A nanobody against the ring nuclease Crn3/Csx3

How can a binder suit a surface that mixes charge with grease? This site on the CRISPR-associated ring nuclease Crn3/Csx3 sets acidic and basic side chains among hydrophobic ones, along loops with exposed backbone. Covering it means weighing nonpolar packing against the cost of stripping water from polar groups.

The target sequence is: MDKKFVWYRIGADIILAPAAPLPELPEIPRGALVIIEGRAPVWRYGMAFHRLHGLASAVAVYDPRLGAVVVASHTAEYCEGDILDVAPPEDDAK

The starting nanobody is: QVQLQESGGGLVEAGGSLRLSCLGSGLIFSEYIMGWFRQAPGKEREFVASISTSGGNTNYADSVKGRFTISRDNAKNTVYLQMSSLKPEDTAVYYCAGLDYFGPPVWGQGTQVTVSS

Predicted complex (target, then binder):
């Protein structure tokens, strides 16, 4: 089966207050790996990870120096610490 | 040490123009989204403008759209704010800010812009 990646892009235009809302969750197909990505402070990643609790089969964080690093998994397909060689969709075109 | 240093602030008459600059040091400038914020006395710091890493995407507060332009020159580690049609309500300390993956945000020290009527 093809792997299903869902990007949850939590970056904002610029500096955020901690109370700033996270973006609306994308649709998350069954079995999908959700990859959290964005130029954002560490605490926004914590909030995003918590929000995905119970909704994703596995969660990764995109690190531009490594790739998507799996941080949680409820499936045998992924293990914590796995690094996937993927890149986020381009965000500079408009 | 990552540092941002603003310049170009000053006193200007209403309707005038001013160009702010922000020089980055100690960072890979092309990896940061950059922006400008401002804070008037007694008010909260507010968003003014932001620009993507490549310069391809920009955003503006409604209050400055059509009057202010953000741009960047990654070869010079510099982001600019061209301010035109200035109004007394634009009077504030203007701050440059940058953000990369995982934070924290980097802030400059601010430069004063005063618009006289």
């Amino acid at each position: 089966m093809d792997k299903k990646f869902v990007w949850y892009r939590i970056g904002a235009d610029i500096i955020l207050a901690p109370a700033a809302p996270l973006p609306e969750l994308p649709e998350i197909p069954r079995g999908a790996l959700v990859i959290i990505e964005g130029r954002a402070p560490v605490w926004r990643y914590g909030m995003a990870f918590h929000r995905l609790h119970g909704l994703a089969s596995a969660v990764a964080v995109y690190d531009p120096r490594l790739g998507a690093v799996v941080v949680a998994s409820h499936t045998a397909e992924y293990c914590e610490g796995d690094i996937l060689d993927v890149a986020p969709p381009e965000d500079d075109a408009k | 040490q990552v540092q941002l240093q603003e310049s170009g602030g000053g006193l200007v008459e209403a309707g005038g123009s001013l160009r702010l600059s922000c020089l980055g040091s100690g960072l890979i400038f092309s990896e940061y989204i950059m922006g400008w914020f401002r804070q008037a006395p007694g008010k909260e710091r507010e968003f003014v403008a932001s620009i993507s890493t490549s310069g391809g995407n920009t955003n503006y507060a409604d209050s400055v759209k059509g009057r202010f332009t953000i741009s960047r020159d990654n070869a010079k580690n510099t982001v600019y704010l061209q301010m035109s049609s200035l109004k007394p309500e634009d009077t504030a300390v203007y701050y440059c800010a940058g953000l990369d993956y995982f934070g924290p945000p980097v802030w400059g020290q601010g430069t004063q812009v005063t618009v006289s009527s």

Numbering runs sequentially along each chain, without an antibody scheme. Every structure here, and every gain, loss or lack of change, is a computational estimate rather than a measurement. All mutations are in the binder, and each mutant is built on and compared with the incumbent, the best design so far.

Problem: True or false: p.Leu99Gln, in CDR3, changes predicted binding very little.

Solution: False; predicted binding improves, and this mutant becomes the incumbent. Leu99 lies against target Ile14, Ile15, Arg39 and Pro41. Gln99 trades Ile15 for Ala40. Elsewhere, binder Ser50 gains a hydrogen bond to target Asp13, while Gly103 loses its backbone bond to target Ala40. Glutamine may suit this partly polar spot because it can still pack while presenting an amide.

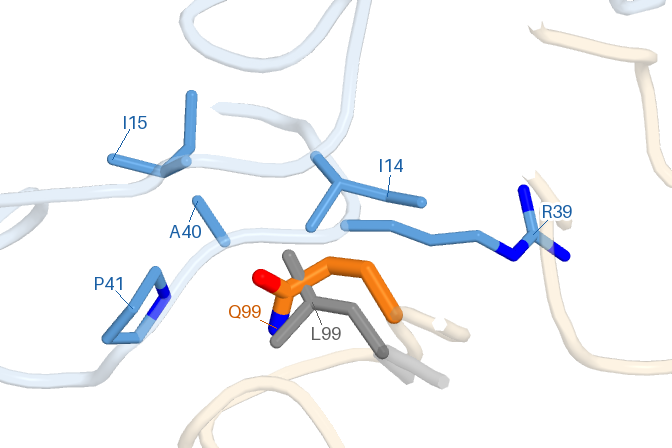
The p.Leu99Gln site with target Ile14, Ile15, Arg39, Ala40 and Pro41, showing the old side chain in gray, the new in orange and target residues in blue. In every panel, a dashed line is a polar contact in that particular model; the text counts only contacts that most of the models share.

Problem: Would p.Glu31Pro in CDR1, together with p.Tyr101Phe in CDR3, disrupt modelled binding?

Solution: Yes, severely, and no reliable complex is predicted. In the incumbent, Glu31 makes a backbone hydrogen bond to target Arg39. Tyr101 hydrogen-bonds to target Glu37 and packs against it, Gly38, Arg39, Tyr62 and Pro64. Proline constrains the backbone and phenylalanine lacks the hydroxyl, so either could contribute.

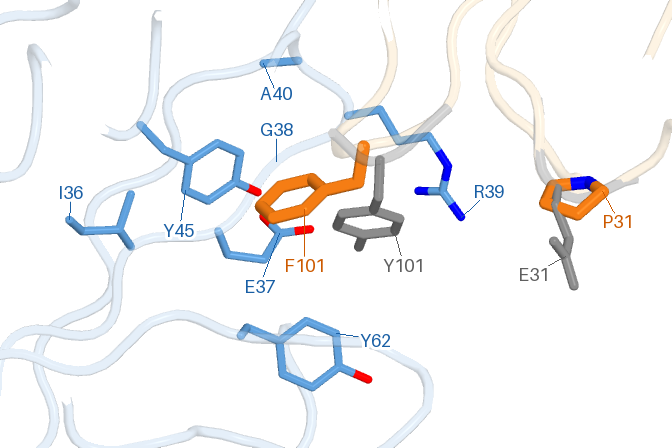
The p.Tyr101Phe and p.Glu31Pro mutant laid onto the incumbent's pose, near target Glu37, Arg39 and Tyr62.

Problem: With p.Gly35Asn in CDR1 and p.Asn57Arg in CDR2, would the binder be expected to hold on more firmly?

Solution: Yes, more firmly, and both mutations join the incumbent. Gly35 only grazes target Ile14, whereas Asn35 hydrogen-bonds to the backbone of Asp13 and Ile15 and packs against Ile15. Asn57 brushes target Asp91 and Asp92, whereas Arg57 forms a salt bridge with Asp13 and contacts Ala93. Binder Ser50 gives up its hydrogen bond. An amide facing backbone and a cation facing an acid both make chemical sense, but their shares of the gain cannot be separated.

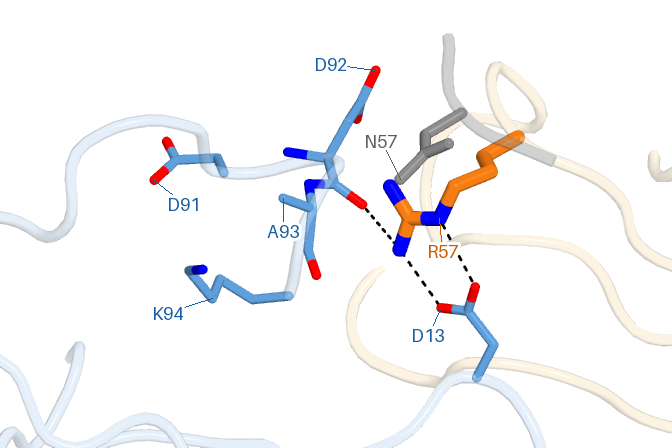
The p.Asn57Arg site with target Asp13, Asp91, Asp92 and Ala93.

Problem: True or false: p.Asn35Gly with p.Tyr101Asp strengthens predicted binding.

Solution: False; predicted binding is far weaker, with no dependable pose. Glycine cannot supply the side-chain bonds of Asn35, and aspartate replaces a broad ring with a short acid near target Glu37. Earlier designs dock with Gly35, which casts suspicion on Asp101 without isolating it.

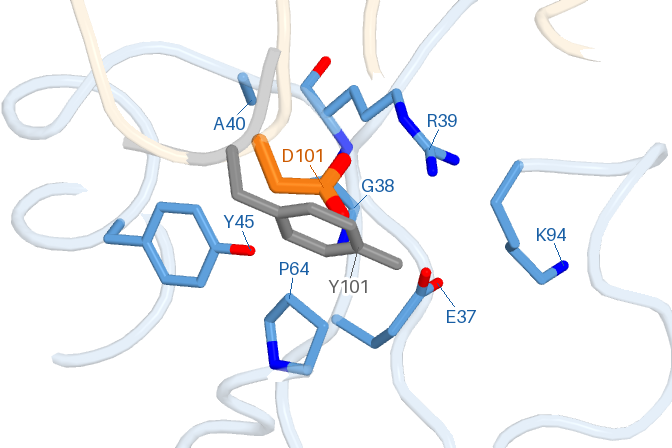
The p.Tyr101Asp site laid onto the incumbent's pose, with target Glu37, Arg39 and Pro64.

Problem: My budget covers only mutants predicted to bind better. Does p.Tyr101Asn qualify?

Solution: It doesn't; predicted binding falls steeply. Asn101 makes a backbone hydrogen bond with target Val42 but keeps none of the tyrosine's contacts. A small amide apparently cannot stand in for the ring.

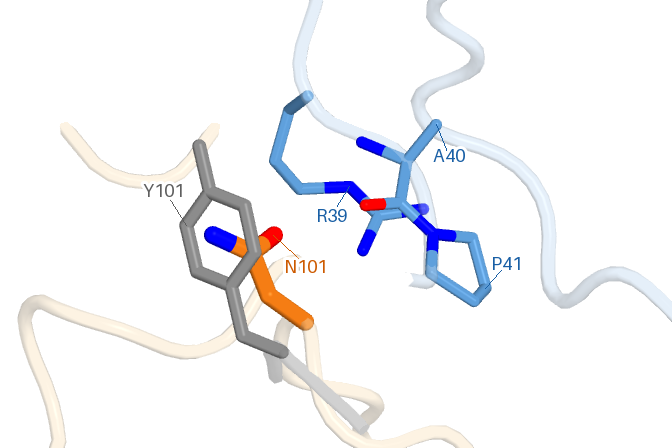
The p.Tyr101Asn site with target Arg39, Ala40 and Pro41, the old binder laid onto the new pose.

Problem: Characterise the effect of p.Ile33Arg, in CDR1, combined with p.Arg57Tyr.

Solution: Strongly unfavourable: computed binding suffers badly. Ile33 rests against target Asp13, while Arg33 only skims Ala12, Asp13 and Arg39. Tyr57 finds no stable contact, so the salt bridge to Asp13 goes. Moving the positive charge to position 33 does not restore that pairing, perhaps because target Arg39 repels it.

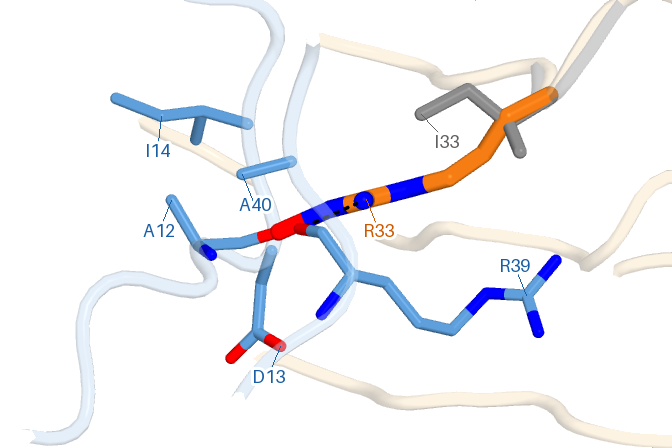
The p.Ile33Arg site with target Ala12, Asp13 and Arg39, the old binder laid onto the new pose.

Problem: True or false: p.Gly56Leu in CDR2 with p.Pro105Tyr in CDR3 makes little difference to predicted binding.

Solution: False; it deteriorates sharply, and no convincing complex emerges. Gly56 hardly reaches target Asp92, but Pro105 nestles against Ile15, Pro41 and Trp43. Tyrosine may crowd that hydrophobic patch, or losing glycine or proline may reshape a loop.

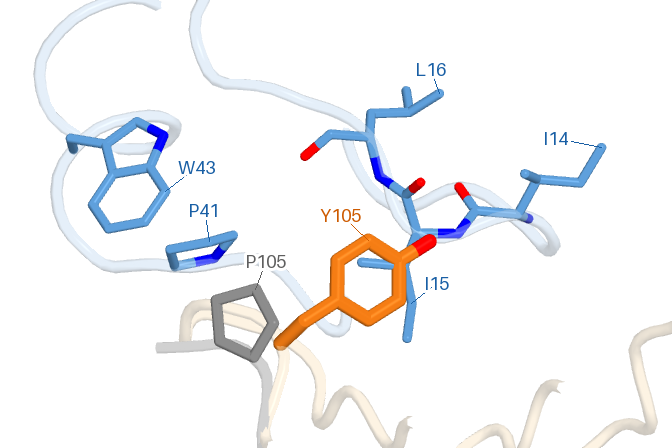
The p.Pro105Tyr site laid onto the incumbent's pose, with target Ile15, Pro41 and Trp43.

Problem: Would p.Ser54Val and p.Asn59Arg, both in CDR2, disrupt modelled binding?

Solution: No, it looks about the same, and the incumbent stays. Ser54 has no lasting contact, while Val54 touches target Lys94. Arg59 packs against target Asp13 in place of the hydrogen bond from Asn59. Binder Arg57 adds a salt bridge to target Asp92 but leaves Ala93. These small exchanges may cancel.

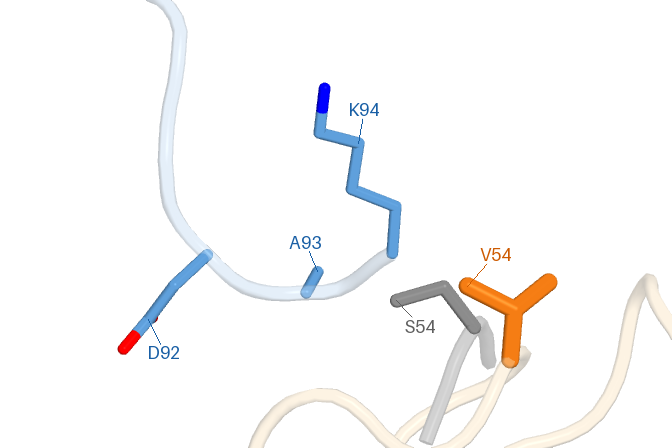
The p.Ser54Val site with target Asp92, Ala93 and Lys94.

Problem: Would p.Asn35Val with p.Asp100Glu, in CDR3, give a firmer predicted grip?

Solution: No, a looser one. Val35 packs against target Ile14 and Ile15 but loses the hydrogen bonds to the target backbone. Glu100 keeps the backbone bond that Asp100 makes with target Ala40. The missing amide is the more visible explanation, although neither mutation is tested alone.

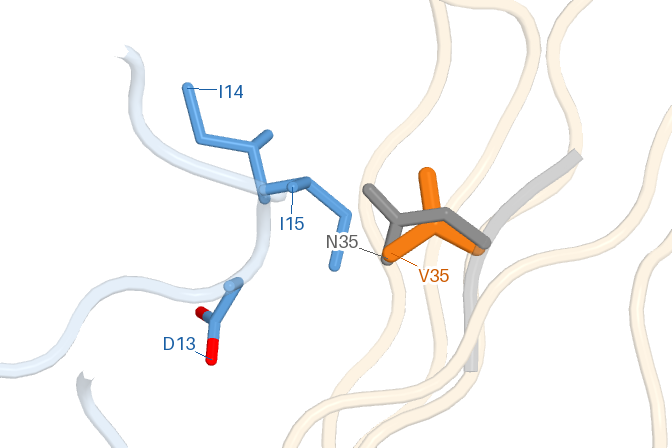
The p.Asn35Val site with target Asp13, Ile14 and Ile15.

Problem: True or false: p.Tyr101Ser strengthens computed binding.

Solution: False; it weakens greatly, leaving no trustworthy pose. Serine has a hydroxyl, but is probably too short to reach target Glu37 or cover the surface from Gly38 to Pro64.

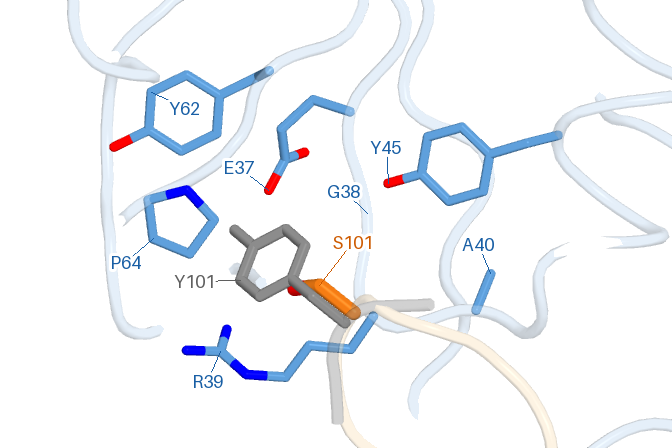
The p.Tyr101Ser mutant laid onto the incumbent's pose, with target Glu37, Gly38, Tyr62 and Pro64.

Problem: Does p.Arg57Asn with p.Gln99Leu earn a place in a budget reserved for predicted improvements?

Solution: It doesn't; predicted binding goes down. Both positions revert to their starting residues. Asn57 loses the salt bridge to target Asp13, and Leu99 keeps Ile15, Arg39 and Pro41 but drops Ala40. Binder Asp100 swaps its backbone bond to target Ala40 for a salt bridge to Arg39, and Asn59 loses its bond to Asp13. Asn35 evidently cannot sustain the earlier gains alone.

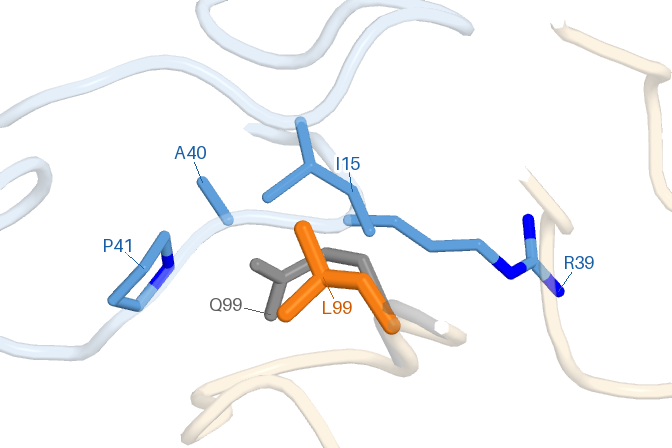
The p.Gln99Leu site with target Ile15, Arg39, Ala40 and Pro41.

Problem: Characterise the effect of p.Phe102Ile, in CDR3.

Solution: Very unfavourable: modelled binding drops a long way. Phe102 makes backbone hydrogen bonds with target Ala40 and Val42 and packs against Tyr45, Val61, Asp63 and Pro64. Ile102 keeps the Ala40 bond but packs only against Val42 and Tyr45. Hydrophobicity seems insufficient without the ring's reach.

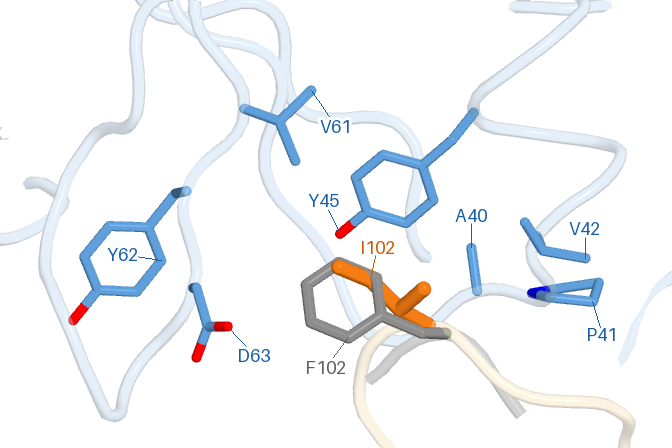
The p.Phe102Ile site with target Ala40, Val42, Tyr45, Val61 and Asp63.

Problem: True or false: p.Tyr101Phe on its own changes predicted binding very little.

Solution: False; predicted binding deteriorates. Phe101 still packs against target Gly38, Arg39 and Pro64, but loses Tyr62 and all contact with Glu37, including the hydrogen bond. The decline is milder than with asparagine or serine, suggesting that the ring does much of the work and the hydroxyl adds to it.

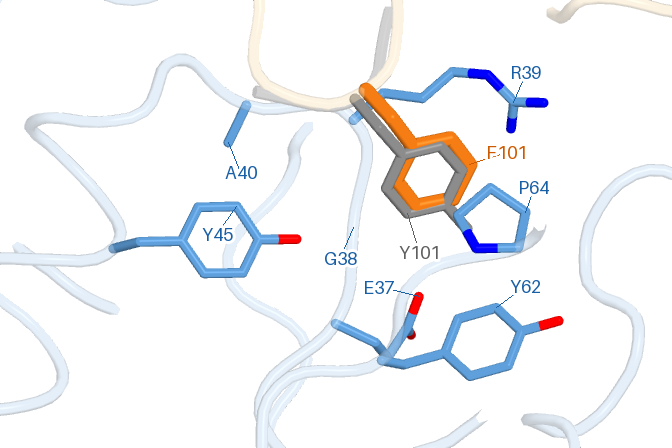
The p.Tyr101Phe site with target Glu37, Gly38, Arg39, Tyr62 and Pro64.

Problem: Would p.Thr53Asp, in CDR2, together with p.Arg57Asn disrupt computed binding?

Solution: Yes, it is weakened. Asp53 retains the threonine's packing against target Arg39 and adds a salt bridge to it. Asn57, however, leaves target Asp13 and Ala93 and merely grazes Asp92. The new ion pair apparently fails to repay the lost one, though Asp53 alone remains untested.

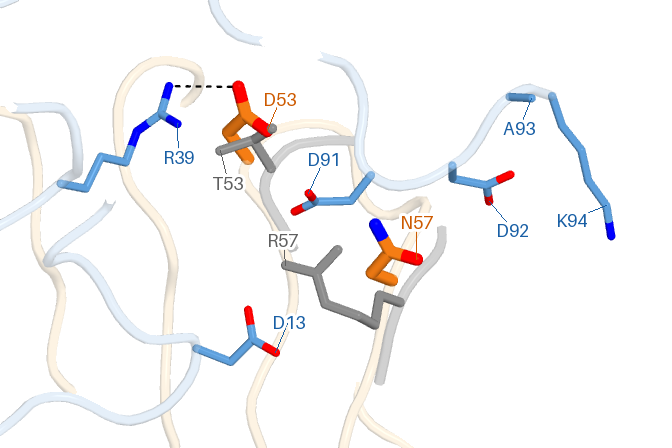
The p.Arg57Asn and p.Thr53Asp sites with target Asp13, Arg39, Asp92 and Ala93.

Problem: With p.Tyr101Ile, would the binder be expected to hold on more firmly?

Solution: No, far less firmly, and no pose is predicted with confidence. Branched isoleucine offers neither a flat face for target Gly38 and Arg39 nor a donor for Glu37, which probably explains the loss.

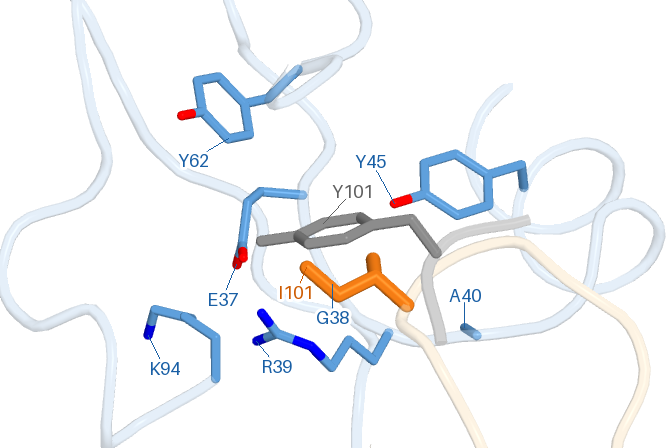
The p.Tyr101Ile mutant laid onto the incumbent's pose, with target Glu37, Gly38, Arg39 and Tyr62.

Problem: True or false: p.Gln99Glu strengthens predicted binding.

Solution: False; it becomes much weaker, with no credible pose. Glutamate resembles glutamine in shape and might seem a partner for target Arg39. But this position also lies against Ile15, Ala40 and Pro41, where burying a charge is probably costly. Neutral leucine and glutamine both allow docking.

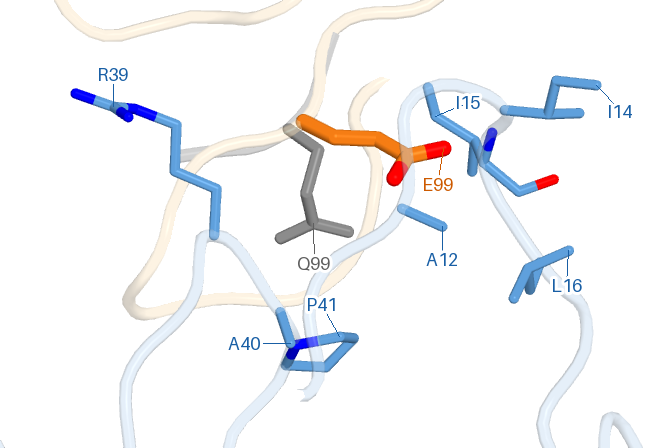
The p.Gln99Glu mutant laid onto the incumbent's pose, with target Ile15, Arg39, Ala40 and Pro41.

The best design overall carries p.Gly35Asn, p.Asn57Arg and p.Leu99Gln. It is predicted to bind far better than the start, with a confidently modelled interface.

Its sequence is: QVQLQESGGGLVEAGGSLRLSCLGSGLIFSEYIMNWFRQAPGKEREFVASISTSGGRTNYADSVKGRFTISRDNAKNTVYLQMSSLKPEDTAVYYCAGQDYFGPPVWGQGTQVTVSS

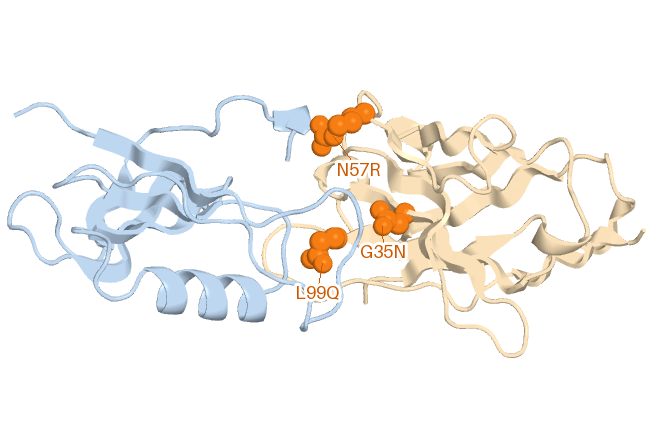
The whole final complex, with the target pale blue, the binder pale orange and side chains that differ from the start as orange spheres.

What does this target want? The predictions favour an aromatic pair in CDR3: Tyr101, with its ring against target Gly38, Arg39 and Pro64 and its hydroxyl near Glu37, and Phe102, reaching Tyr45 and Val61. Binder position 99 does best with neutral glutamine. Around target Asp13 and Ile15, they favour Asn35 for backbone hydrogen bonds and Arg57 for a salt bridge, although that evidence comes from paired mutations. Compact Pro105 also appears worth keeping, while positions 54 and 59 seem more tolerant.

The predictions argue against small or aliphatic replacements for the aromatics, a negative charge at position 99, and giving up Asn35 or Arg57 for contacts elsewhere.